Designing a minibinder against an N-acetyltransferase

A serine at the end of a helix was the landmark of this site on an N-acetyltransferase. Small as it was, it had a cluster of aromatic rings from the starting design, a 73-residue minibinder, gathered around it. Every structure here was computed, and every change in binding was a prediction model's assessment of the interface, not a measurement.

The target sequence: METAIRQYTEKDLAAVTKIWNEVVAEGNAFPQDTPFTPEEARAFFASQTFTGVAESGGRIVGFYILHPNNAGHCAHIANASYGVSSEARGTGMGERLVRHSLEMCRKHGFVGLQFNAVVSSNTAAIRLYEKLGFVRIGTAKNGYRFKDGHYEDLFLFNKPLI

The starting binder: GVDYDDPHIREILKQFYRRYRGHNDPDYDMDEEVTDELVDELANDPDFRRAFETFLRLARKYPEMFPGYDLDN

Modelled complex:
């Protein structure tokens, strides 16, 4: 099974948008609750510091976006979001995307990577981030409201890169 | 509409263009100066305008998704 992670280009828009909107529709990971139109997705991915795609056998099976976590004096810490197609889950793709984003953080001069919205029940993501050296630095109580109205906490994770 | 003569809009356009261009040309130098002449050309490019104006609408609707842009004012 050969998978390559490379830079997004506009030829990837339809495939990446499809995965992005799958994650949005699941309603258990991304804060966004309304799917992107193709034009919105194009503008959004174009606005990122870097967008990576995972390609397997000519198909896009995952992606990530990379951008500053905050502005101005705080723009040197990155933030990222990851998506894996339902058909590629359970194959180690999430770990490969996170590792690639850490390389790209360094290439783009970021000195850390922070996540602000890790749903507390996402035990697989939590284990992965801890394995990769991220530290849970805080909890936003009731930070995520599921479609059925119940709340879960959001965890904040941070990994220094210097 | 978007006022392409507004200095604040022109600065946001430069920030967006650097990233937009970087996605379409891996050899693009992100530190290269974006001249006012290039901004004028981009403001008259229908494809770029559509992407940029869509970005501005998203950034106004979801400012938390675009923290690396100076969207104040």

That serine was the target's Ser47. The binder's first helix lay against it and neighboring Ala46, the third helix ran along the target from Glu39 to Ser47, and a loop reached the target's Phe44, Ser47 and the region around Asn69. A script chose the mutations, and each candidate was built from and compared with the running best, initially the starting design.

The first candidate changed Tyr69 to Leu in the binder's loop, and computed binding went down. The tyrosine had rested on the target's Ser47 and hydrogen-bonded to its backbone. Leucine, with neither ring nor hydroxyl, found no lasting contact, which probably explained the loss.

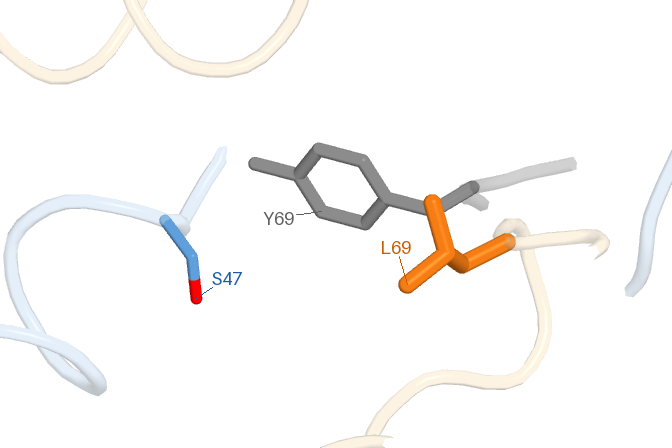
Binder Tyr69 to Leu beside target Ser47, with the old side chain in gray, the new one in orange and the target in blue. Each close-up shows one of several predicted models, with close polar atoms joined by dashes; the discussion ignores those that don't recur across predictions.

Phe16 to Val in the binder's first helix, with Phe66 to Lys in its loop, was predicted to diminish binding sharply. Both rings had touched the target's Ser47, the first also covering Ala46 and the second Phe44. Without them, the binder could not be placed reliably, though the pairing left each mutation's share unclear.

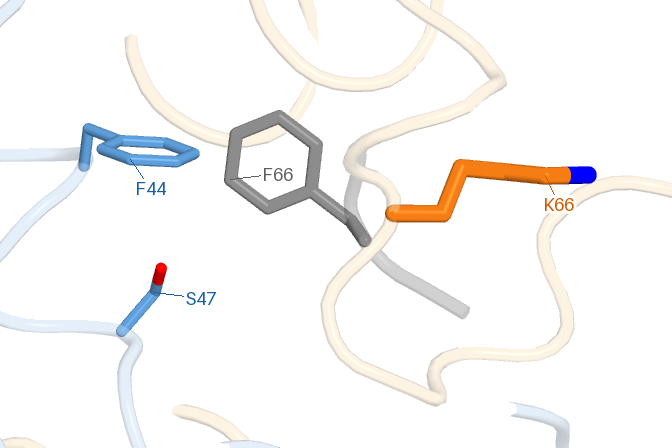
Binder Phe66 to Lys, with target Phe44 and Ser47.

A candidate with Asn24 to Ser in the first helix and Leu58 to Phe in the third was expected to be a much weaker binder. Serine gave up a faint contact with the target's Glu10. Phenylalanine kept leucine's target partners, Phe36 and Glu40, and added Phe44, but salt bridges to the target's Glu39 and Arg42 disappeared. The larger ring may have displaced its helix, although neither mutation was tested alone.

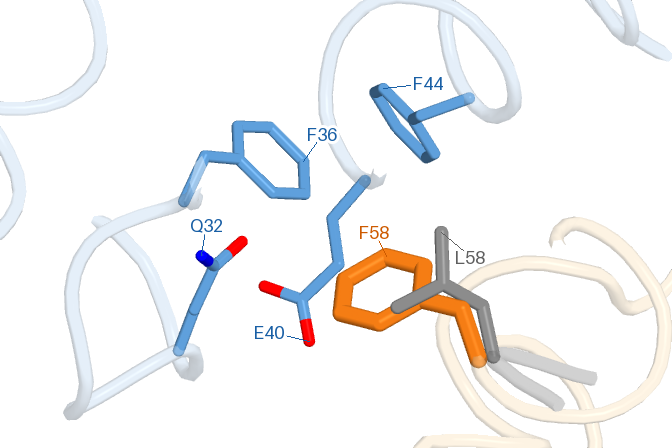
Binder Leu58 to Phe among target Gln32, Phe36, Glu40 and Phe44.

His23 to Met, in the binder's first helix, left computed binding about level. Histidine had touched the target's Gln48 and hydrogen-bonded to the backbone of Thr51. Methionine instead lay against the target's Tyr8 and Ala46, with a backbone hydrogen bond to Gln7. It looked like an even trade, and histidine stayed.

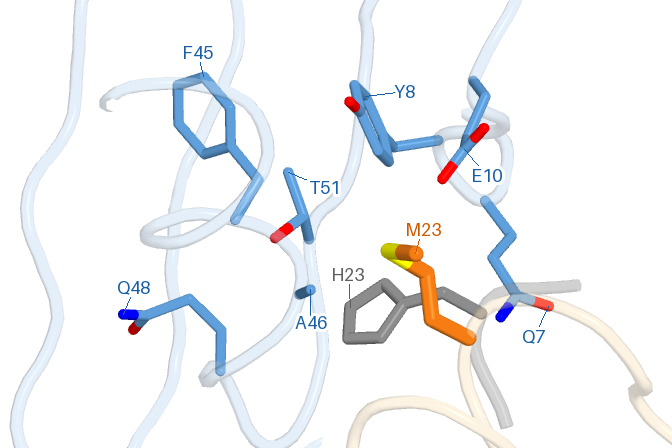
Binder His23 to Met, with target residues including Gln7, Tyr8, Ala46, Gln48 and Thr51.

When the binder took Phe16 to Trp together with Pro67 to Val, computed binding went down. Tryptophan held on to the target's Ser47 but lost Ala46. In the loop, valine kept the target's Asn69 and Asn70 while exchanging His67 for Pro68 and Ala71. A bulkier ring or a less rigid loop could have been responsible.

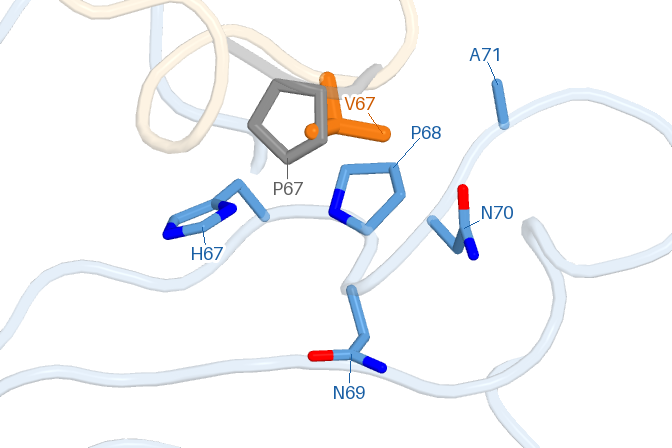
Binder Pro67 to Val along the target stretch from His67 to Ala71.

Combining Phe66 to Met with Tyr69 to Leu in the binder's loop was predicted to diminish binding greatly. Methionine still reached the target's Phe44, but both positions let go of Ser47. The drop exceeded that for Tyr69 to Leu alone, suggesting that a flexible greasy chain could not stand in for the ring at position 66.

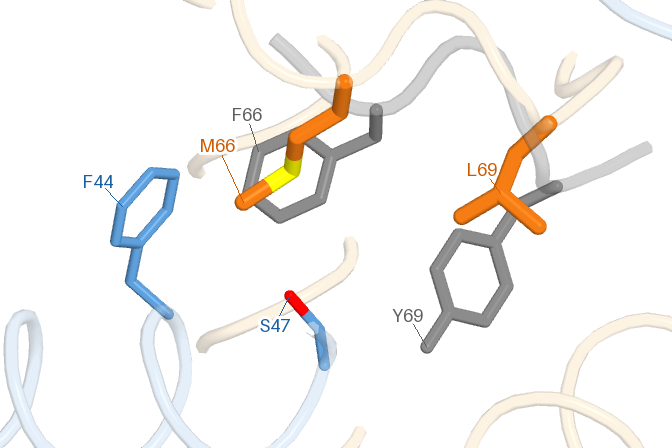
Binder Phe66 to Met and Tyr69 to Leu, with target Phe44 and Ser47.

With Met65 to Leu in the same loop, the candidate was expected to be a weaker binder. The contact moved from the target's Phe44 to Phe36, and more distant bonds to its Gln7 and Arg42 were lost. Perhaps the longer, unbranched methionine fitted this aromatic patch more easily.

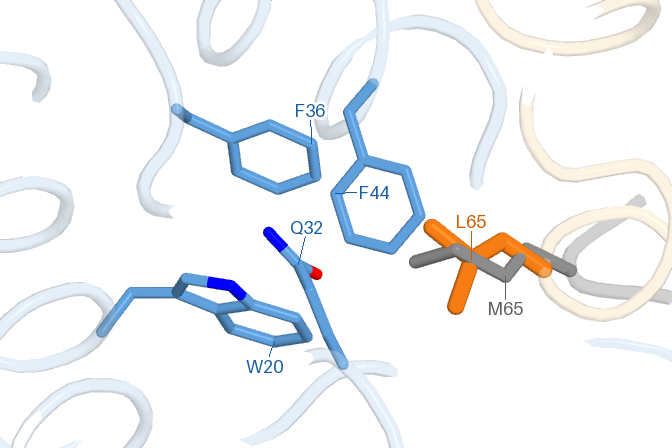
Binder Met65 to Leu near target Trp20, Gln32, Phe36 and Phe44.

Ala51 to Val, in the binder's third helix, was predicted to boost binding greatly. Alanine had only grazed the target's Arg42 and Ala43, whereas valine settled against both. Its extra methyl groups probably filled a gap between the helices, outweighing the loss of a salt bridge to the target's Glu39 and a contact with its His67. This candidate became the running best.

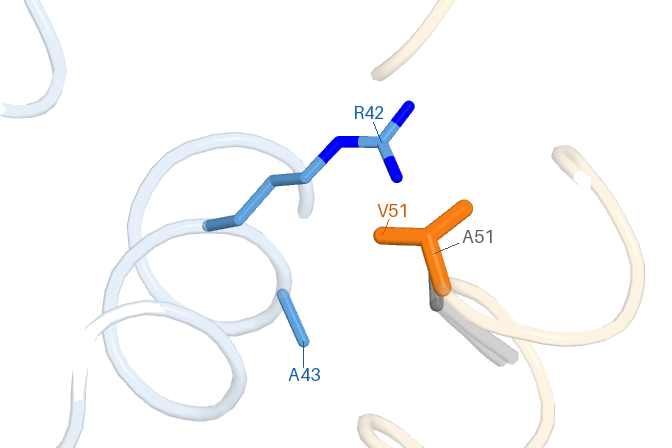
Binder Ala51 to Val facing target Arg42 and Ala43.

On that background, the binder's His23 to Thr made little difference to computed binding. Threonine kept the target's Tyr8 and used its backbone to bond to Gln7, but surrendered Ala46, Gln48 and the hydrogen bond to Thr51. As with methionine, the position seemed to tolerate another arrangement. The mutation was not kept.

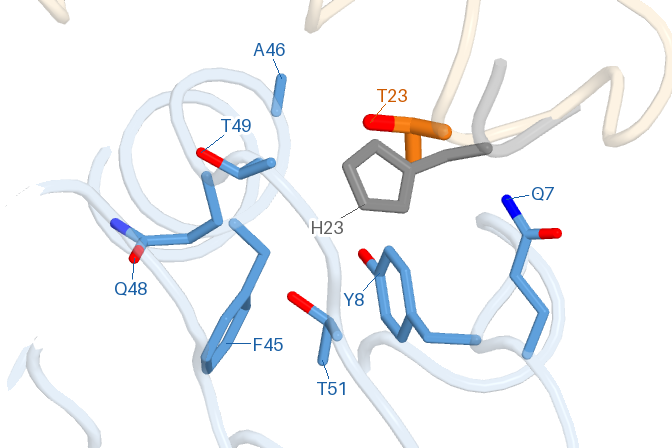
Binder His23 to Thr, with target residues including Gln7, Tyr8, Ala46, Gln48 and Thr51.

After Lys61 to Arg in the binder's third helix, computed binding was essentially unchanged. Neither side chain engaged the target consistently, and both carried a positive charge. The salt bridge from binder Arg50 to target Glu39 returned without evident benefit, and lysine stayed.

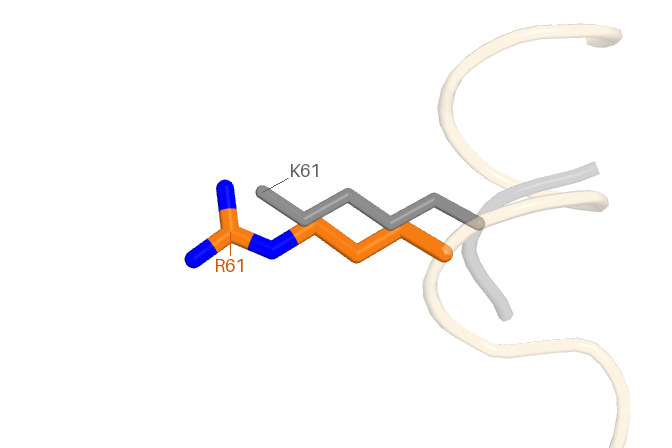
Binder Lys61 to Arg, with no target residue near enough to draw.

Asp47 to Gly, also in the third helix, was predicted to diminish binding. The aspartate had formed a salt bridge with the target's Arg42, and glycine offered nothing in its place. Losing that charge pair was a likely cause, and glycine's tendency to loosen helices may have contributed.

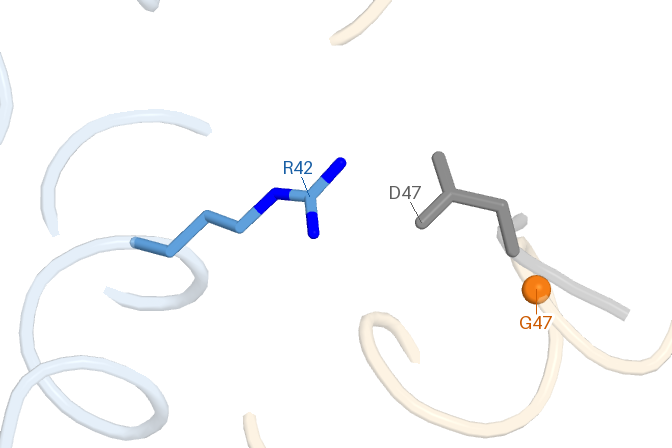
Binder Asp47 to Gly opposite target Arg42.

The candidate carrying Leu58 to Val was expected to be a far weaker binder. Both side chains touched the target's Glu40, and new contacts even appeared elsewhere, so the contacts did not explain the result. Alongside the earlier phenylalanine candidate, it hinted that leucine's particular size and shape mattered.

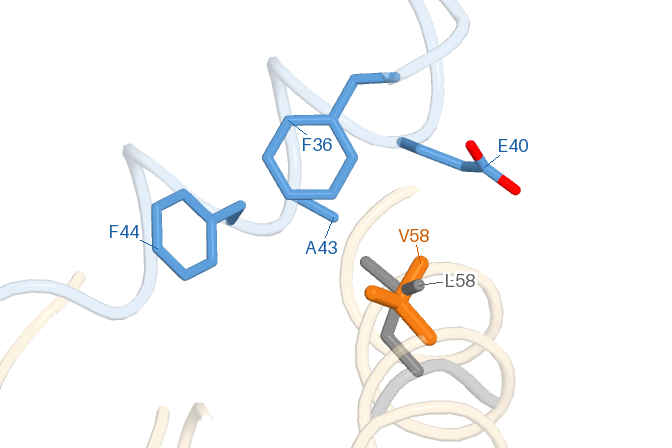
Binder Leu58 to Val among target Phe36, Glu40, Ala43 and Phe44.

Changing the binder's Thr54 to Val left computed binding about where it was. Valine, nearly the same shape as threonine, retained the target's Glu39 and Ala43 and added Glu40. The hydroxyl therefore seemed dispensable at this spot on the third helix, but with no clear gain, threonine remained.

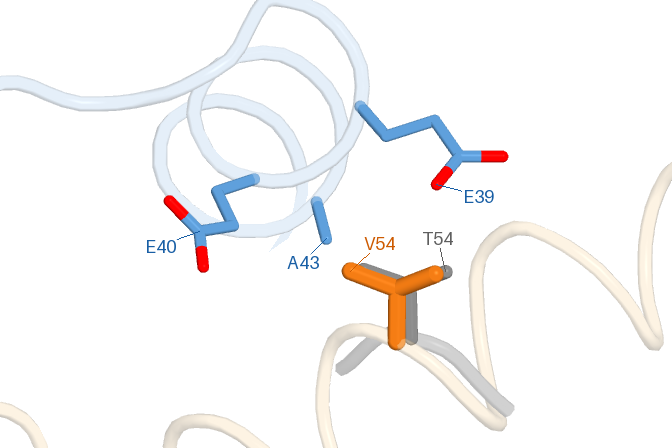
Binder Thr54 to Val, with target Glu39, Glu40 and Ala43.

Phe16 to Tyr, in the binder's first helix, was predicted to leave binding much the same. The ring still covered the target's Ala46 and Ser47, and the new hydroxyl bonded to the backbone of Ala43. That bond may only have repaid the cost of taking the hydroxyl out of water. Phenylalanine was retained.

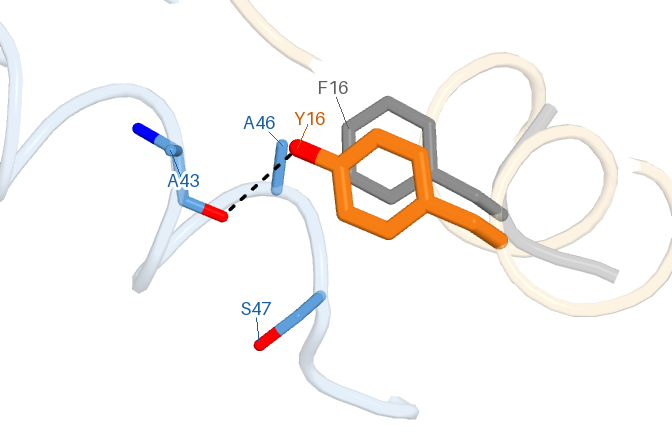
Binder Phe16 to Tyr beside target Ala43, Ala46 and Ser47.

With Phe66 to Thr in the binder's loop, computed binding went down steeply. The ring had spanned the target's Phe44 and Ser47, and the small, polar threonine held neither. Binder Leu58 picked up Phe44, apparently without compensating. Like the lysine and methionine candidates, this pointed to a need for the ring.

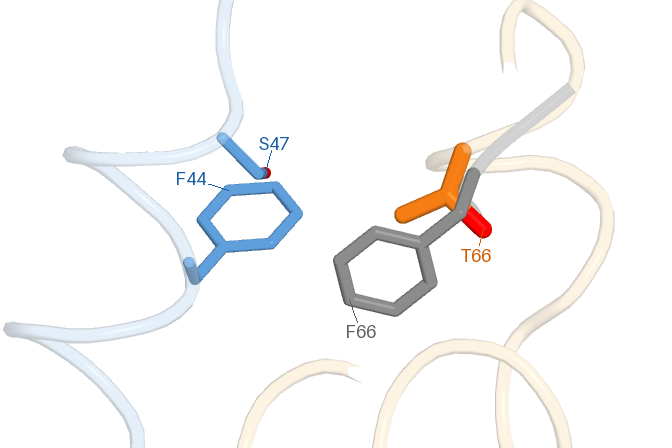
Binder Phe66 to Thr, with target Phe44 and Ser47.

The binder's Phe16 to Glu was predicted to diminish binding severely. Where the ring had lain over the target's Ala46 and Ser47, there was now no dependable model of the complex to inspect. Plausibly, a charged side chain was too costly to bury against that uncharged surface.

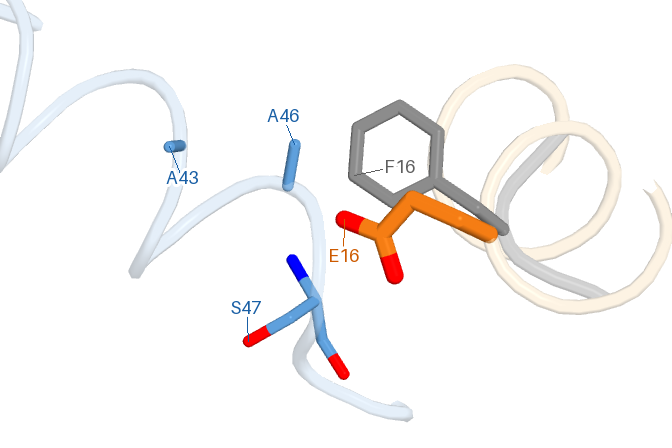
Binder Phe16 to Glu near target Ala43, Ala46 and Ser47.

A candidate with Arg19 to Thr and Gly22 to Ala, both in the first helix, was expected to be a stronger binder. Arginine had stretched along the target's Ser47, Gln48 and Thr49. Threonine kept Gln48 and hydrogen-bonded to the backbone of Ala46, while alanine preserved glycine's backbone bond to the target's Gln7. Binder His23 and Pro67 gained bonds to the target backbone at Phe45 and Ala71, respectively, although binder Tyr69 lost its bond to Ser47. A closer polar fit or a steadier helix might have helped, but the two could not be separated. Both mutations joined Val51 in the running best.

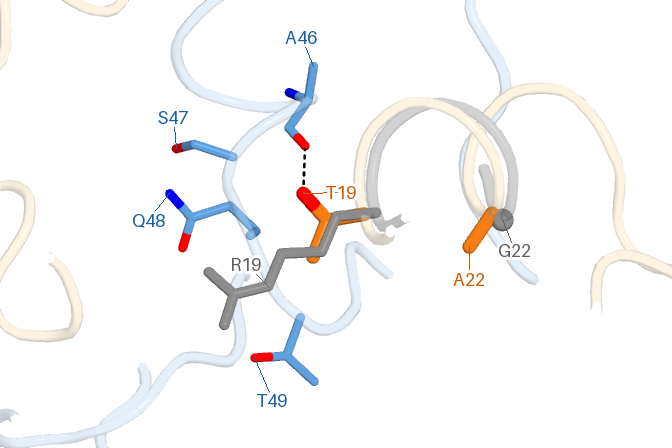
Binder Arg19 to Thr and Gly22 to Ala, with target Ala46, Ser47, Gln48 and Thr49.

Following Pro67 to Gly in the binder's loop, computed binding went down. Proline had nestled against the target's His67 and Asn69, with a bond between its backbone and that of Ala71. Glycine merely brushed this region. As the earlier valine candidate had hinted, proline probably supplied both a fitting surface and stiffness.

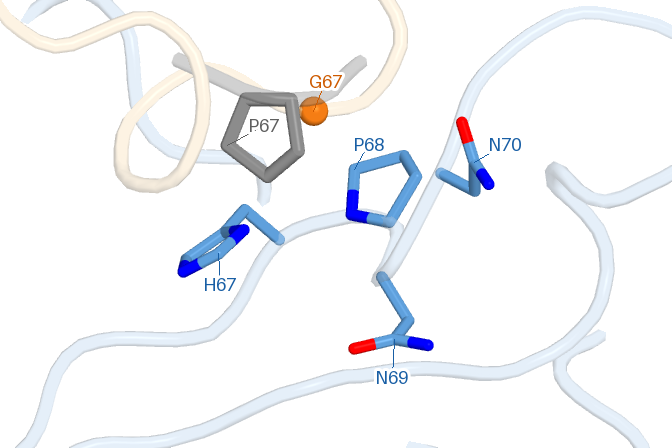
Binder Pro67 to Gly beside target His67, Pro68, Asn69 and Asn70.

Ala22 to Ile with Asn24 to Glu, in the binder's first helix, was predicted to diminish binding. Isoleucine kept the backbone bond to the target's Gln7, but glutamate put a negative charge beside the target's Glu10, where asparagine had rested. Between them, binder His23 lost its hold on the target's Gln48, Phe50 and Thr51. Repulsion, crowding or both could have been at work.

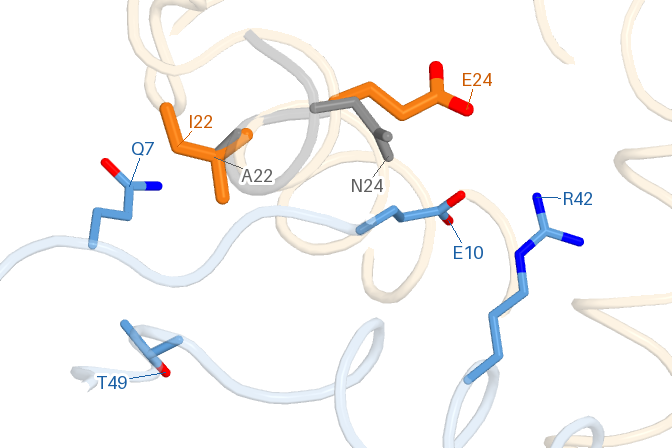
Binder Ala22 to Ile and Asn24 to Glu, with target Gln7, Glu10, Arg42 and Thr49.

The best design overall carried Arg19 to Thr, Gly22 to Ala and Ala51 to Val, and was expected to be a much stronger binder than the start, with a confidently modelled interface.

Its sequence: GVDYDDPHIREILKQFYRTYRAHNDPDYDMDEEVTDELVDELANDPDFRRVFETFLRLARKYPEMFPGYDLDN

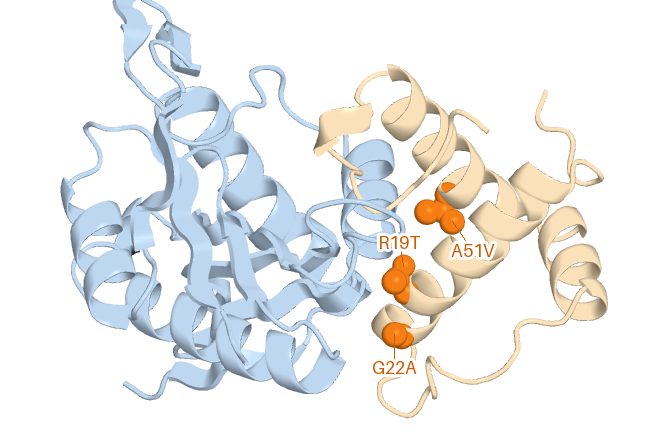
The whole final complex, with the target in pale blue, the binder in pale orange and the side chains changed from the start as orange spheres.

So what did this target want from a binder? The predictions favored aromatic rings around its Ser47: phenylalanine or tyrosine at binder position 16, phenylalanine at 66 and tyrosine at 69. In the binder's loop they also favored Met65 against target Phe44, and a rigid Pro67. Along the third helix, they preferred Val51 against target Arg42 and Ala43, leucine at 58, and Asp47 paired with that same arginine. In the first helix, the compact Thr19 and Ala22 were favored as a pair. Binder positions 23, 54 and 61 tolerated the substitutions tried.

The changes to avoid, by these predictions, were removing the rings, putting a charge in their place, resizing binder Leu58, and introducing glycine at binder positions 47 or 67. So was combining a bulky side chain at binder position 22 with an acid beside the target's Glu10.